Single swaps in an antibody Fv modelled against KaiB

The target is the bacterial circadian clock protein KaiB: MNSEHENTAGSDDPEVWELRLYVAGQTPKSMQALQNLRRICEEHLAGRYRIEVIDLHKHPKLAKQDEIVAIPTLVRKLPDPIRRVIGDLSNVEKALIGLQLVPASTP

The starting Fv, with its heavy and light chains each numbered sequentially, is: VH: QVQLVQSGAEVKKPGASVKVSCKASGYISPTMEINWVRQAPGQGLEWMGWISIKYGNKDYAQKVQGRVTMTADTSTSTAYMDLRSLRSDDTAVYYCARIGYPNGFLGLDVWGQGTTVTVSS VL: DIVMTQTPLSLSVTPGQPASISCKSSQSFNNKYNFLFLYWYLQKPGQPPQLLIYELSKRASGVPDRFSGSGSGTDFTLKISRVEAEDVGIYYCMQSLQDPITFGQGTKVEIK

Co-folded model of the target and the binder:
Amino acid sequence: MNSEHENTAGSDDPEVWELRLYVAGQTPKSMQALQNLRRICEEHLAGRYRIEVIDLHKHPKLAKQDEIVAIPTLVRKLPDPIRRVIGDLSNVEKALIGLQLVPASTP
Amino acid sequence: QVQLVQSGAEVKKPGASVKVSCKASGYISPTMEINWVRQAPGQGLEWMGWISIKYGNKDYAQKVQGRVTMTADTSTSTAYMDLRSLRSDDTAVYYCARIGYPNGFLGLDVWGQGTTVTVSS
Amino acid sequence: DIVMTQTPLSLSVTPGQPASISCKSSQSFNNKYNFLFLYWYLQKPGQPPQLLIYELSKRASGVPDRFSGSGSGTDFTLKISRVEAEDVGIYYCMQSLQDPITFGQGTKVEIK
């Protein structure tokens, strides 16, 4: 077991972000959320992300299991901690903050 | 990295049943959908339906509804397609394929090797 | 059901020359994101189909850039800018906008 303070700041193992976008069918709001998410990920995480789209019309039990209370919802599974962002991600700054891709503003 | 491996070829008589297996290995998402697609000799591709390996949710193409049952064994990551009351026009290569969602809508991005089912008198 | 109609059904091409395959859907897709559900597959002799193009115009991993997809409304096109011997096989368009998933009839591409 390597020491946890030895070379662990992500320099040895490029993180692949694991993201799930929960949608309810192929609605414009759901598809807009996907397009917004892809744009954010390409701009900030190019080559370091995986998005899985989960359609709750096809997999309704996952809503309760994954504690999804609104549609669409983005869940970052990795890196820890788990983060949830509700809505179509149209407010890019709020989405970036919710995903911890930029620091929260203090103005 | 995901692979789908299917059971071997089958020869059946009209009126019999066939059960084809499709074992998934590699990363298996919570919503992995195994779709079944068949191809009669010299013909195009015909979608038969889908099943979720983890949850057993499924839907069948109308043309085969009533004769097909799709099941899954989550512990072995294996999907099954059971086609009953076989006719000569069920002779085909049967493929399993997953619906993939990495970074978007990849469609049927991983296919099994196919299982030839021959129905002859 | 959405019917996908391909033309031509057979195409014989001199190596190094371009090829173009048309796919028409029987109905327009319902919203501005319909292109997300249009795909192209290649089935080489003796092999299962393999994904070439997803989301109308995006190449799958490992697909050479001589393949391109385009289209809008009901009309979709796959182009091969320079056909090579390894490109022989049957090409299918597919839609997943509505169940049932449907494929075009296929276009067999051969080398002269």
């Amino acid at each position: 077991m390597n020491s946890e303070h030895e070379n662990t700041a992500g320099s040895d193992d490029p993180e692949v972000w694991e993201l799930r976008l929960y949608v309810a069918g192929q609605t414009p709001k759901s598809m807009q959320a996907l397009q917004n998410l892809r744009r954010i990920c390409e701009e900030h995480l190019a080559g370091r992300y995986r998005i899985e789209v989960i359609d709750l019309h096809k997999h309704p039990k996952l809503a309760k299991q994954d504690e999804i209370v609104a549609i669409p919802t983005l869940v970052r599974k990795l890196p820890d901690p788990i983060r949830r962002v509700i809505g179509d991600l149209s407010n890019v700054e709020k989405a970036l903050i919710g995903l911890q891709l930029v620091p929260a503003s203090t103005p | 990295q995901v692979q789908l491996v299917q059971s071997g070829a089958e020869v059946k008589k009209p009126g019999a049943s066939v059960k084809v297996s499709c074992k998934a290995s590699g990363y298996i998402s919570p919503t992995m959908e195994i779709n079944w697609v068949r191809q009669a000799p010299g013909q195009g591709l015909e979608w038969m339906g889908w099943i979720s390996i983890k949850y057993g949710n499924k839907d069948y193409a109308q043309k085969v509804q009533g004769r097909v049952t799709m099941t899954a064994d989550t512990s072995t990551s294996t999907a099954y397609m059971d086609l009953r009351s076989l006719r000569s026009d069920d002779t085909a290569v049967y493929y399993c394929a997953r619906i993939g969602y990495p970074n978007g809508f990849l469609g049927l991005d991983v296919w099994g090797q196919g299982t030839t089912v021959t129905v002859s008198s | 059901d959405i019917v996908m109609t391909q033309t031509p059904l057979s195409l014989s091409v001199t190596p190094g020359q371009p090829a173009s395959i048309s796919c028409k859907s029987s109905q327009s897709f319902n919203n501005k994101y319909n292109f997300l559900f249009l795909y192209w597959y290649l089935q080489k002799p003796g092999q299962p189909p393999q994904l070439l193009i997803y989301e109308l115009s995006k190449r799958a991993s490992g697909v050479p850039d001589r393949f391109s997809g385009s289209g809008s409304g009901t009309d979709f096109t796959l182009k091969i800018s320079r056909v090579e011997a390894e490109d022989v096989g049957i090409y299918y368009c597919m839609q997943s906008l509505q169940d049932p998933i449907t494929f075009g009839q296929g276009t067999k591409v051969e080398i002269k």

All structures here are predictions, and every effect on binding is judged from the computed interface rather than measured.

The first candidate carries heavy Y101→W, and predicted binding is essentially unchanged. Tyrosine at this CDR-H3 position rests against target V53, and tryptophan does the same. Either aromatic ring seems able to cover the small hydrophobic side chain, with nothing gained from the larger one. The starting design remains the running best.

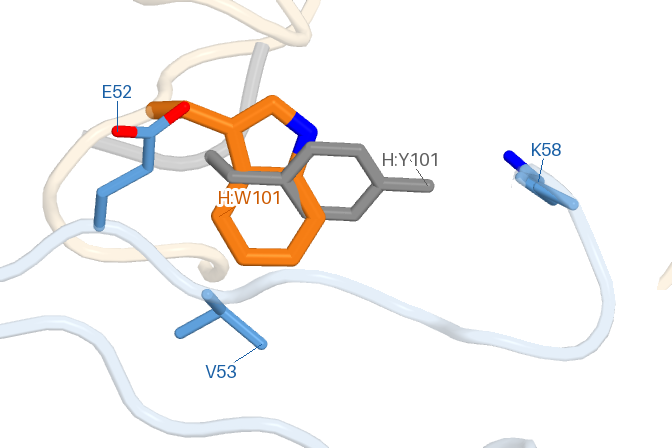
Heavy Y101→W beside target E52, V53 and K58, with the old side chain in gray, the new one in orange and target residues in blue. Here and below, any dashes link polar atoms that lie close in one sampled model; the text goes by what most predictions agree on, which may be fewer bonds.

With heavy S52→P, in CDR-H2, the design ranks far worse. The serine only grazes target H59, yet the proline variant cannot be placed on the target with any confidence. So slight a contact is unlikely to explain so large a loss. Proline restricts the backbone and removes an amide hydrogen, so it may distort the loop that presents heavy W50, Y55 and N57 to the target.

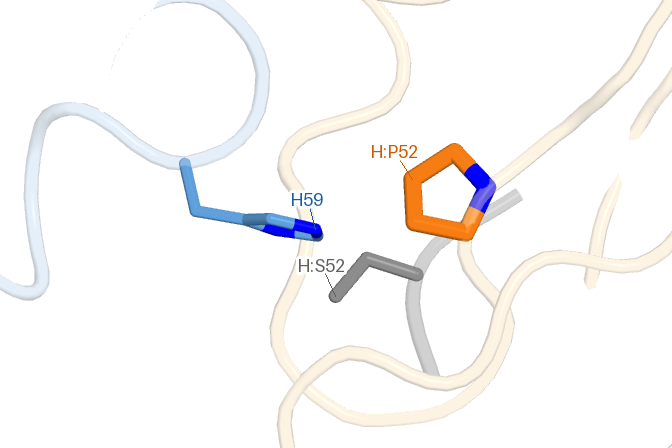
Heavy S52→P, shown with target H59.

Heavy P30→I, in CDR-H1, improves predicted binding. Where proline scarcely reaches target R20 and E52, isoleucine packs against both and forms a hydrogen bond from its backbone to target E52. The likely benefit is twofold: a branched hydrocarbon can lie along the nonpolar stems of these charged residues, and replacing proline frees a backbone amide to donate a bond. Although light Y33 loses its hydrogen bond to target Q32, this candidate becomes the running best.

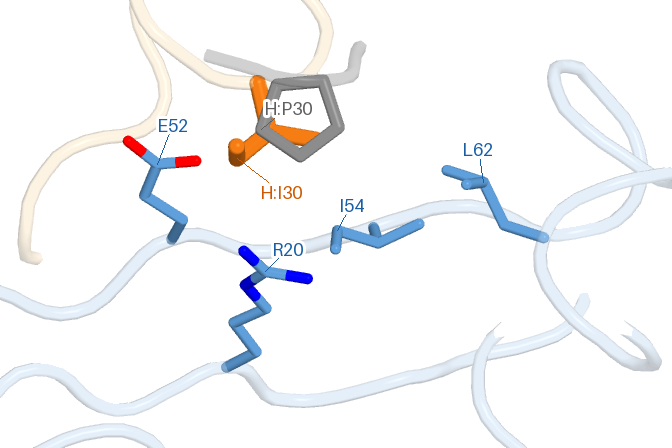
Heavy P30→I among target R20, E52, I54 and L62.

Adding light L97→I, in CDR-L3, gives a candidate that ranks better. Leucine and isoleucine both make only marginal contact with target Q26, so the contacts do not explain the gain. Branching closer to the backbone could influence the shape of the loop, but that is conjecture. The swap is carried forward alongside heavy I30.

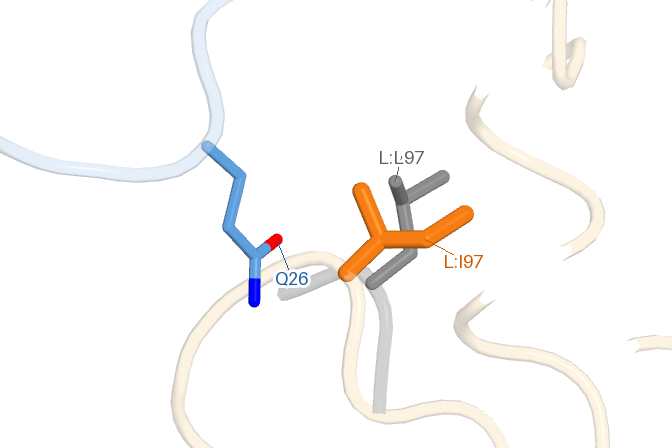
Light L97→I, shown with target Q26.

Light L36→I, in CDR-L1, sharply reduces predicted binding. Leucine lies against M31 on a target helix, whereas the isoleucine variant yields no reliable binding pose. The two residues match in size and are similarly hydrophobic, which points to shape as the cause. An earlier branch may fit poorly against the methionine or within the antibody's own loop. Leucine is kept.

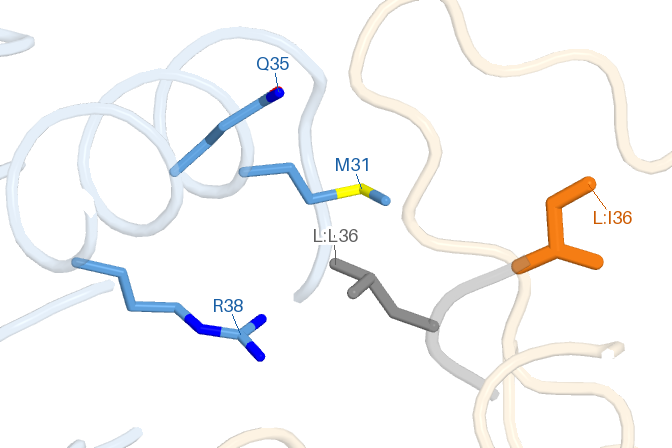
Light L36→I near target M31, Q35 and R38.

The candidate with heavy N103→Y, in CDR-H3, ranks worse than the running best. Asparagine pairs its backbone with that of target I51, makes a further hydrogen bond to the same residue's backbone, and bonds through its own main chain to target R38. Tyrosine instead lies against target V53 and K58 and hydrogen-bonds to the lysine. Heavy T31 gains contacts with target E52 and I54, while heavy E33 and W50 lose theirs with target H59. A short polar side chain probably suits the edge of the target strand, where a bulky ring forces a rearrangement.

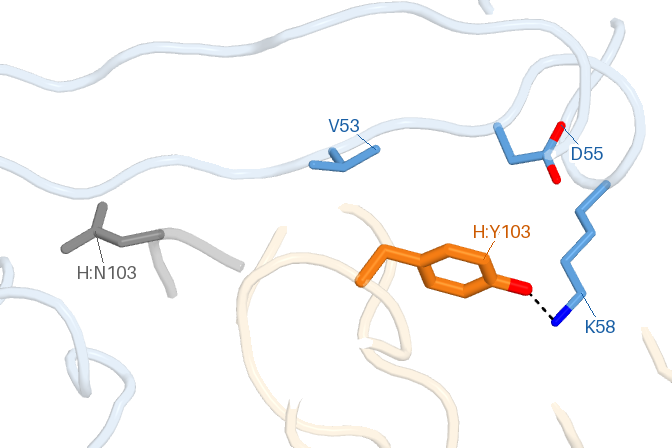
Heavy N103→Y with target V53, D55 and K58, the old binder laid onto the new pose.

Heavy I30→P restores the starting residue, and predicted binding is reduced. In the running best, isoleucine packs against target R20, E52 and I54 and retains its backbone hydrogen bond to the glutamate. Proline leaves only glancing contact with the first two. Heavy T31 picks up packing against target I54, apparently too little to compensate. The reversal supports the earlier result at this position, and isoleucine stays.

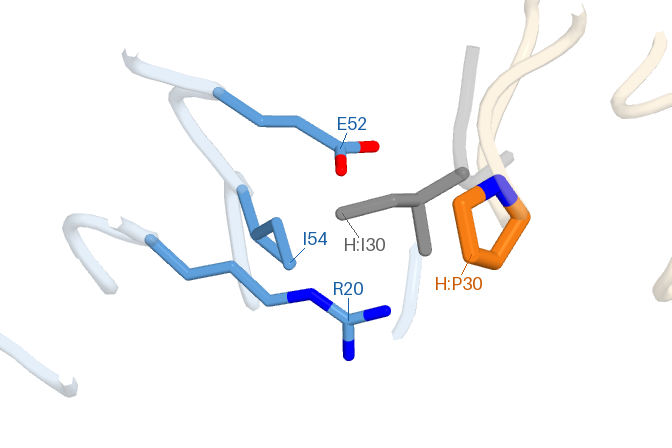
Heavy I30→P beside target R20, E52 and I54.

At the neighboring position, heavy T31→S ranks worse. Threonine packs against target H59. Serine keeps that contact and adds two hydrogen bonds, one to target E52 and one from its backbone to target H59, but heavy I30 no longer packs against target E52. The threonine methyl group may help seat CDR-H1, and extra hydrogen bonds need not repay lost packing when the same polar groups could otherwise bond to water.

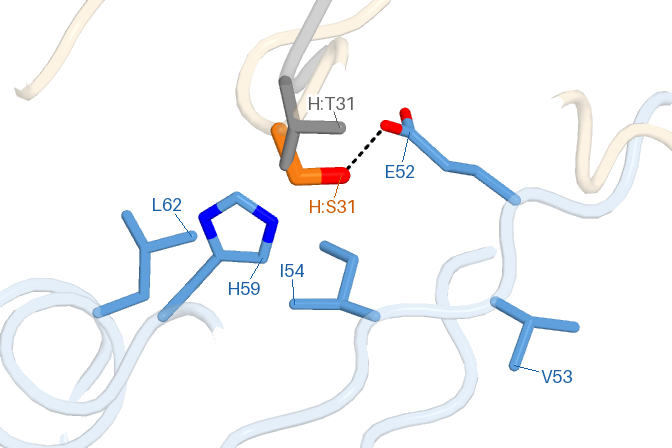
Heavy T31→S among target E52, V53, I54, H59 and L62.

Light F35→Q, in CDR-L1, reduces predicted binding. Phenylalanine just brushes target Q35, and the glutamine that replaces it finds no consistent partner on the target. Little direct contact is lost, so the contacts give only a weak explanation. The ring may support the loop that holds light Y33, L36 and F37 against the target.

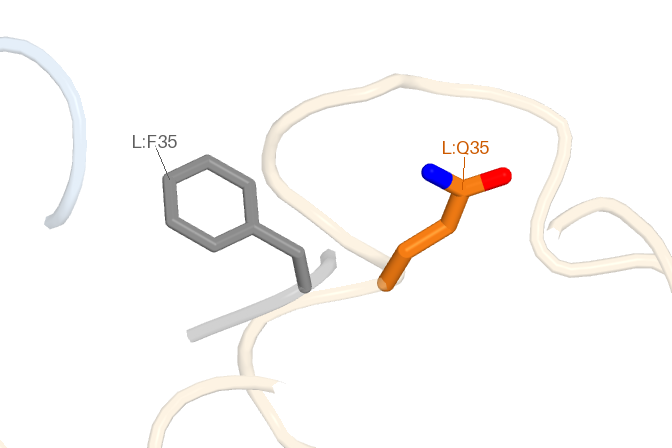
Light F35→Q, with the old binder laid onto the new pose and no target residue near enough to draw.

After heavy N57→G, in CDR-H2, the design ranks worse. Asparagine hydrogen-bonds to the backbone of target K58, while glycine, having no side chain, is left at the fringe of that residue. The missing bond is the simplest explanation, although glycine may also loosen the loop.

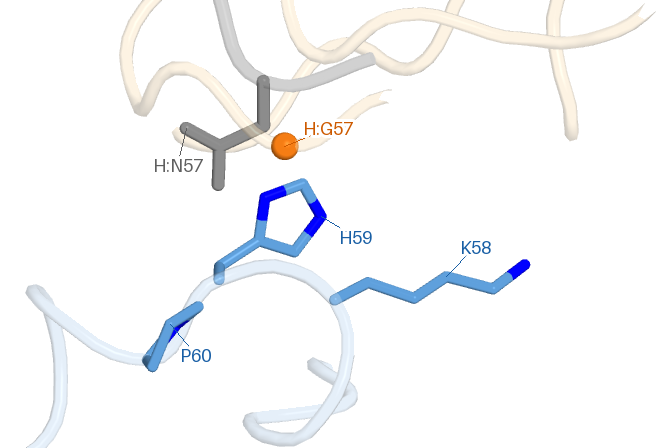
Heavy N57→G beside target K58, H59 and P60.

Light S96→E, in CDR-L3, leaves predicted binding greatly reduced. Both residues form a hydrogen bond from their backbone to target Q26, so the contacts do not account for the difference. A longer, negatively charged side chain may be hard to accommodate where a small serine sits, particularly if it is partly buried without a countercharge.

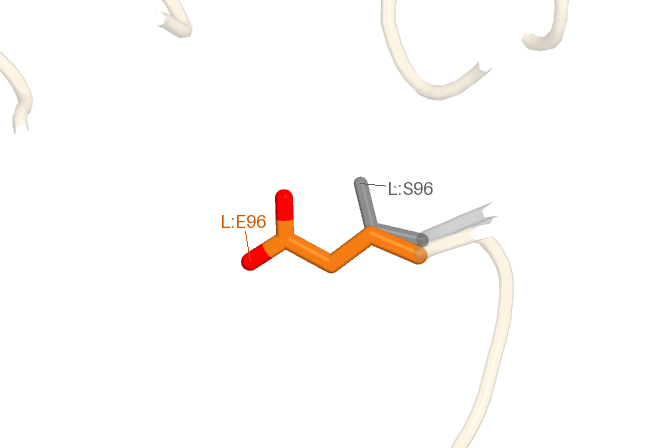
Light S96→E, with no target residue within drawing range.

The candidate bearing heavy P102→F, in CDR-H3, ranks worse. Proline makes faint contact with target I51, and phenylalanine instead packs against target R50. Elsewhere, heavy T31 gains packing against target I54, as does heavy E33 against target K58. However, heavy I30 stops packing against target E52, and both heavy E33 and W50 stop packing against target H59. The ring seems to win its contact at the expense of the fit of the other heavy-chain loops.

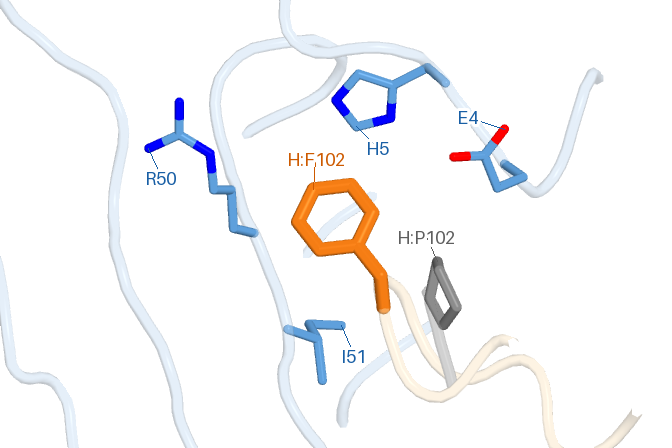
Heavy P102→F with target E4, H5, R50 and I51.

Light F37→W, in CDR-L1, ranks far worse than the running best. Each ring packs against target Q26 and M31, so there is no change of partners to explain the result. One plausible reading is that the space fits a single ring closely and takes the larger indole only with strain.

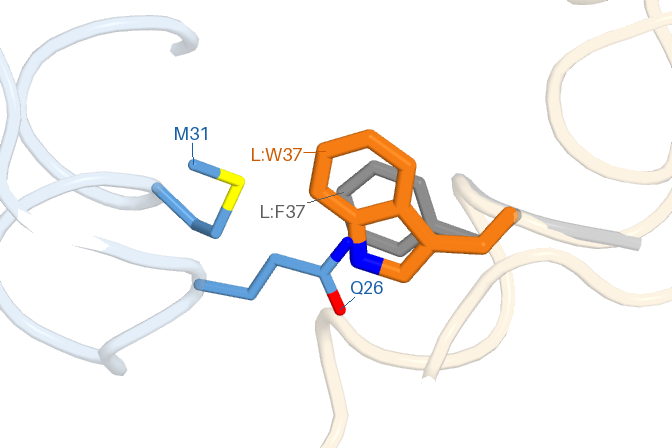
Light F37→W beside target Q26 and M31.

With heavy P102→E, predicted binding is improved. Glutamate trades the proline's slight contact with target I51 for packing against target R50. Heavy Y101 gains a backbone-to-backbone hydrogen bond with target V53 and heavy E33 gains packing against target K58, while heavy N103 gives up its packing against target Y49. Phenylalanine also removes the proline and reaches the arginine, so neither feature alone explains the gain. A flexible, negative side chain probably complements the arginine better, although no salt bridge is modelled, and it leaves the contacts with target H59 intact. This candidate becomes the running best.

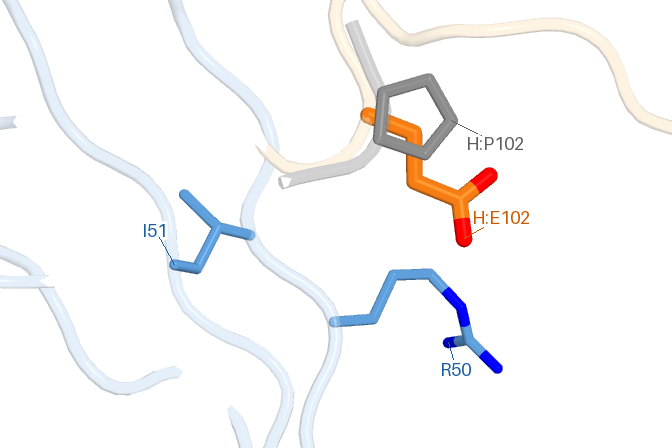
Heavy P102→E beside target R50 and I51.

Heavy F105→G, also in CDR-H3, causes a large reduction in predicted binding. Phenylalanine spans target M31, L34 and V53, a hydrophobic patch shared between a helix and a strand, whereas glycine merely skirts target R38. The loss spreads: heavy Y101 gives up both its packing and its backbone bond with target V53, and heavy E33 its packing against target K58. The ring therefore appears to be an anchor on which nearby contacts depend.

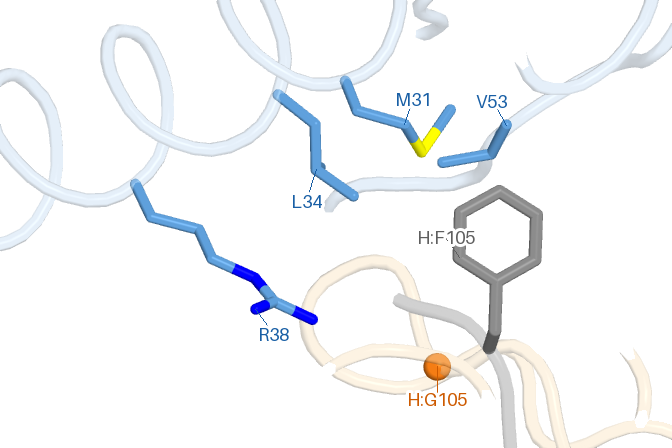
Heavy F105→G among target M31, L34, R38 and V53.

Heavy S29→N, in CDR-H1, ranks about level with the running best. In this background serine has only a passing contact with target E52, and asparagine is no more engaged. The position seems to tolerate either small polar residue, and the swap is not carried forward.

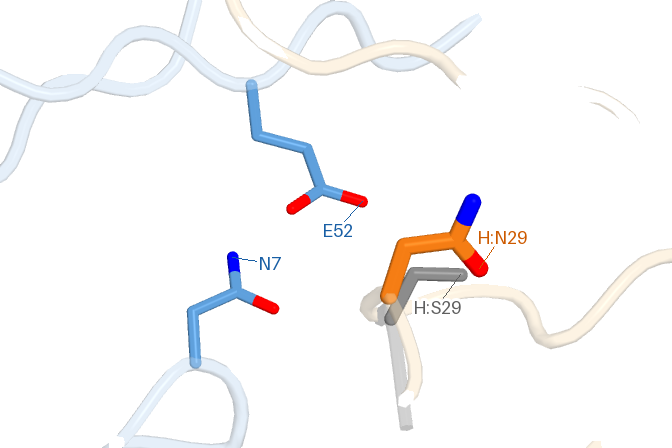
Heavy S29→N, shown with target N7 and E52.

With heavy E33→W, in the same loop, the candidate ranks far worse. Glutamate packs against target K58 and H59, forming a salt bridge with the lysine and a hydrogen bond with the histidine. With tryptophan, the prediction settles on no dependable arrangement of the complex. The swap removes a complementary charge and adds considerable bulk, and either could be responsible.

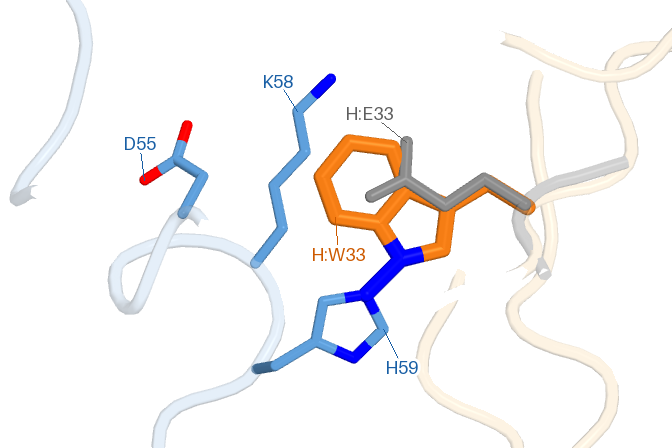
Heavy E33→W near target D55, K58 and H59.

Heavy N57→R reduces predicted binding. The asparagine's hydrogen bond to the backbone of target K58 gives way to one from arginine to the backbone of target H57. Heavy T31 gains packing against target I54, but packing is lost between heavy I30 and target E52 and between heavy W50 and target H59. Together with the glycine result, this suggests that reach matters here, with asparagine long enough to make its bond and short enough to leave its neighbors undisturbed.

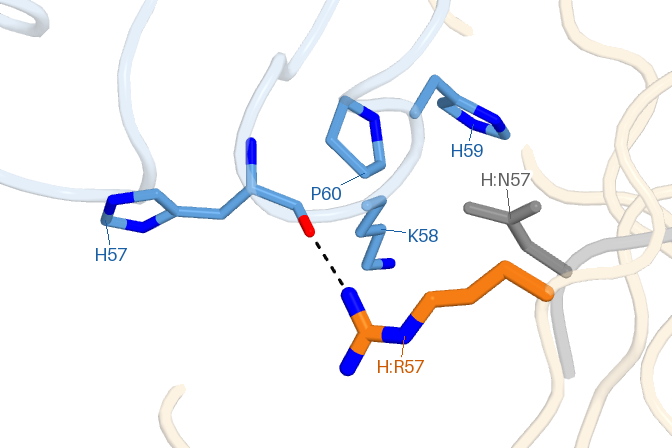
Heavy N57→R beside target H57, K58, H59 and P60.

The best design overall combines heavy P30→I, light L97→I and heavy P102→E. It ranks far better than the start, and its interface is predicted with moderate confidence.

Its sequence is: VH: QVQLVQSGAEVKKPGASVKVSCKASGYISITMEINWVRQAPGQGLEWMGWISIKYGNKDYAQKVQGRVTMTADTSTSTAYMDLRSLRSDDTAVYYCARIGYENGFLGLDVWGQGTTVTVSS VL: DIVMTQTPLSLSVTPGQPASISCKSSQSFNNKYNFLFLYWYLQKPGQPPQLLIYELSKRASGVPDRFSGSGSGTDFTLKISRVEAEDVGIYYCMQSIQDPITFGQGTKVEIK

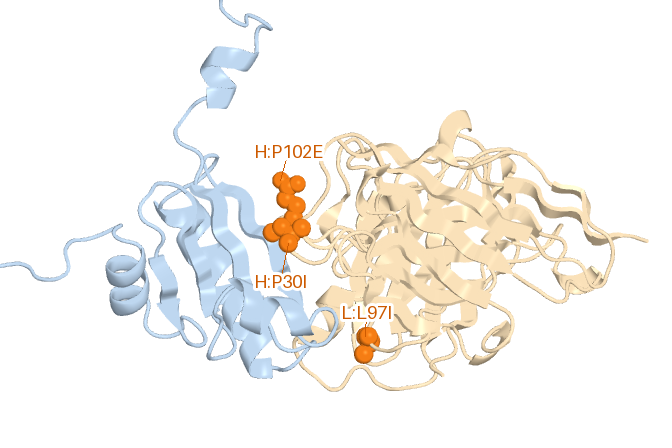
The whole final complex, with KaiB in pale blue, the Fv in pale orange and the side chains that differ from the start as orange spheres.

Against KaiB, the predictions favor a binder that engages three adjoining surfaces. Along the target's strands, they favor a branched hydrophobic residue with a free backbone amide at heavy 30, threonine over serine at heavy 31, and a CDR-H3 that pairs its backbone with target I51 and V53. In that loop, heavy 101 accepts tyrosine or tryptophan, heavy 102 does best with glutamate beside target R50, and heavy 103 prefers compact asparagine to tyrosine.

Around target M31, the modelled interface calls for hydrophobic side chains of particular shapes: phenylalanine at heavy 105, leucine at light 36 and phenylalanine at light 37. Nearby, phenylalanine at light 35, serine at light 96 and isoleucine at light 97 are preferred for reasons the contacts leave open. At the target loop bearing K58 and H59, the favored partners are polar, with an acid at heavy 33 for the side chains and a short amide at heavy 57 for the backbone.

The predictions argue against proline at heavy 30 or 52, glycine in place of a contacting side chain, and added bulk at heavy 33, 57 or 103 or at light 37 or 96. They also disfavor new contacts that come at the cost of existing packing against target E52 or H59.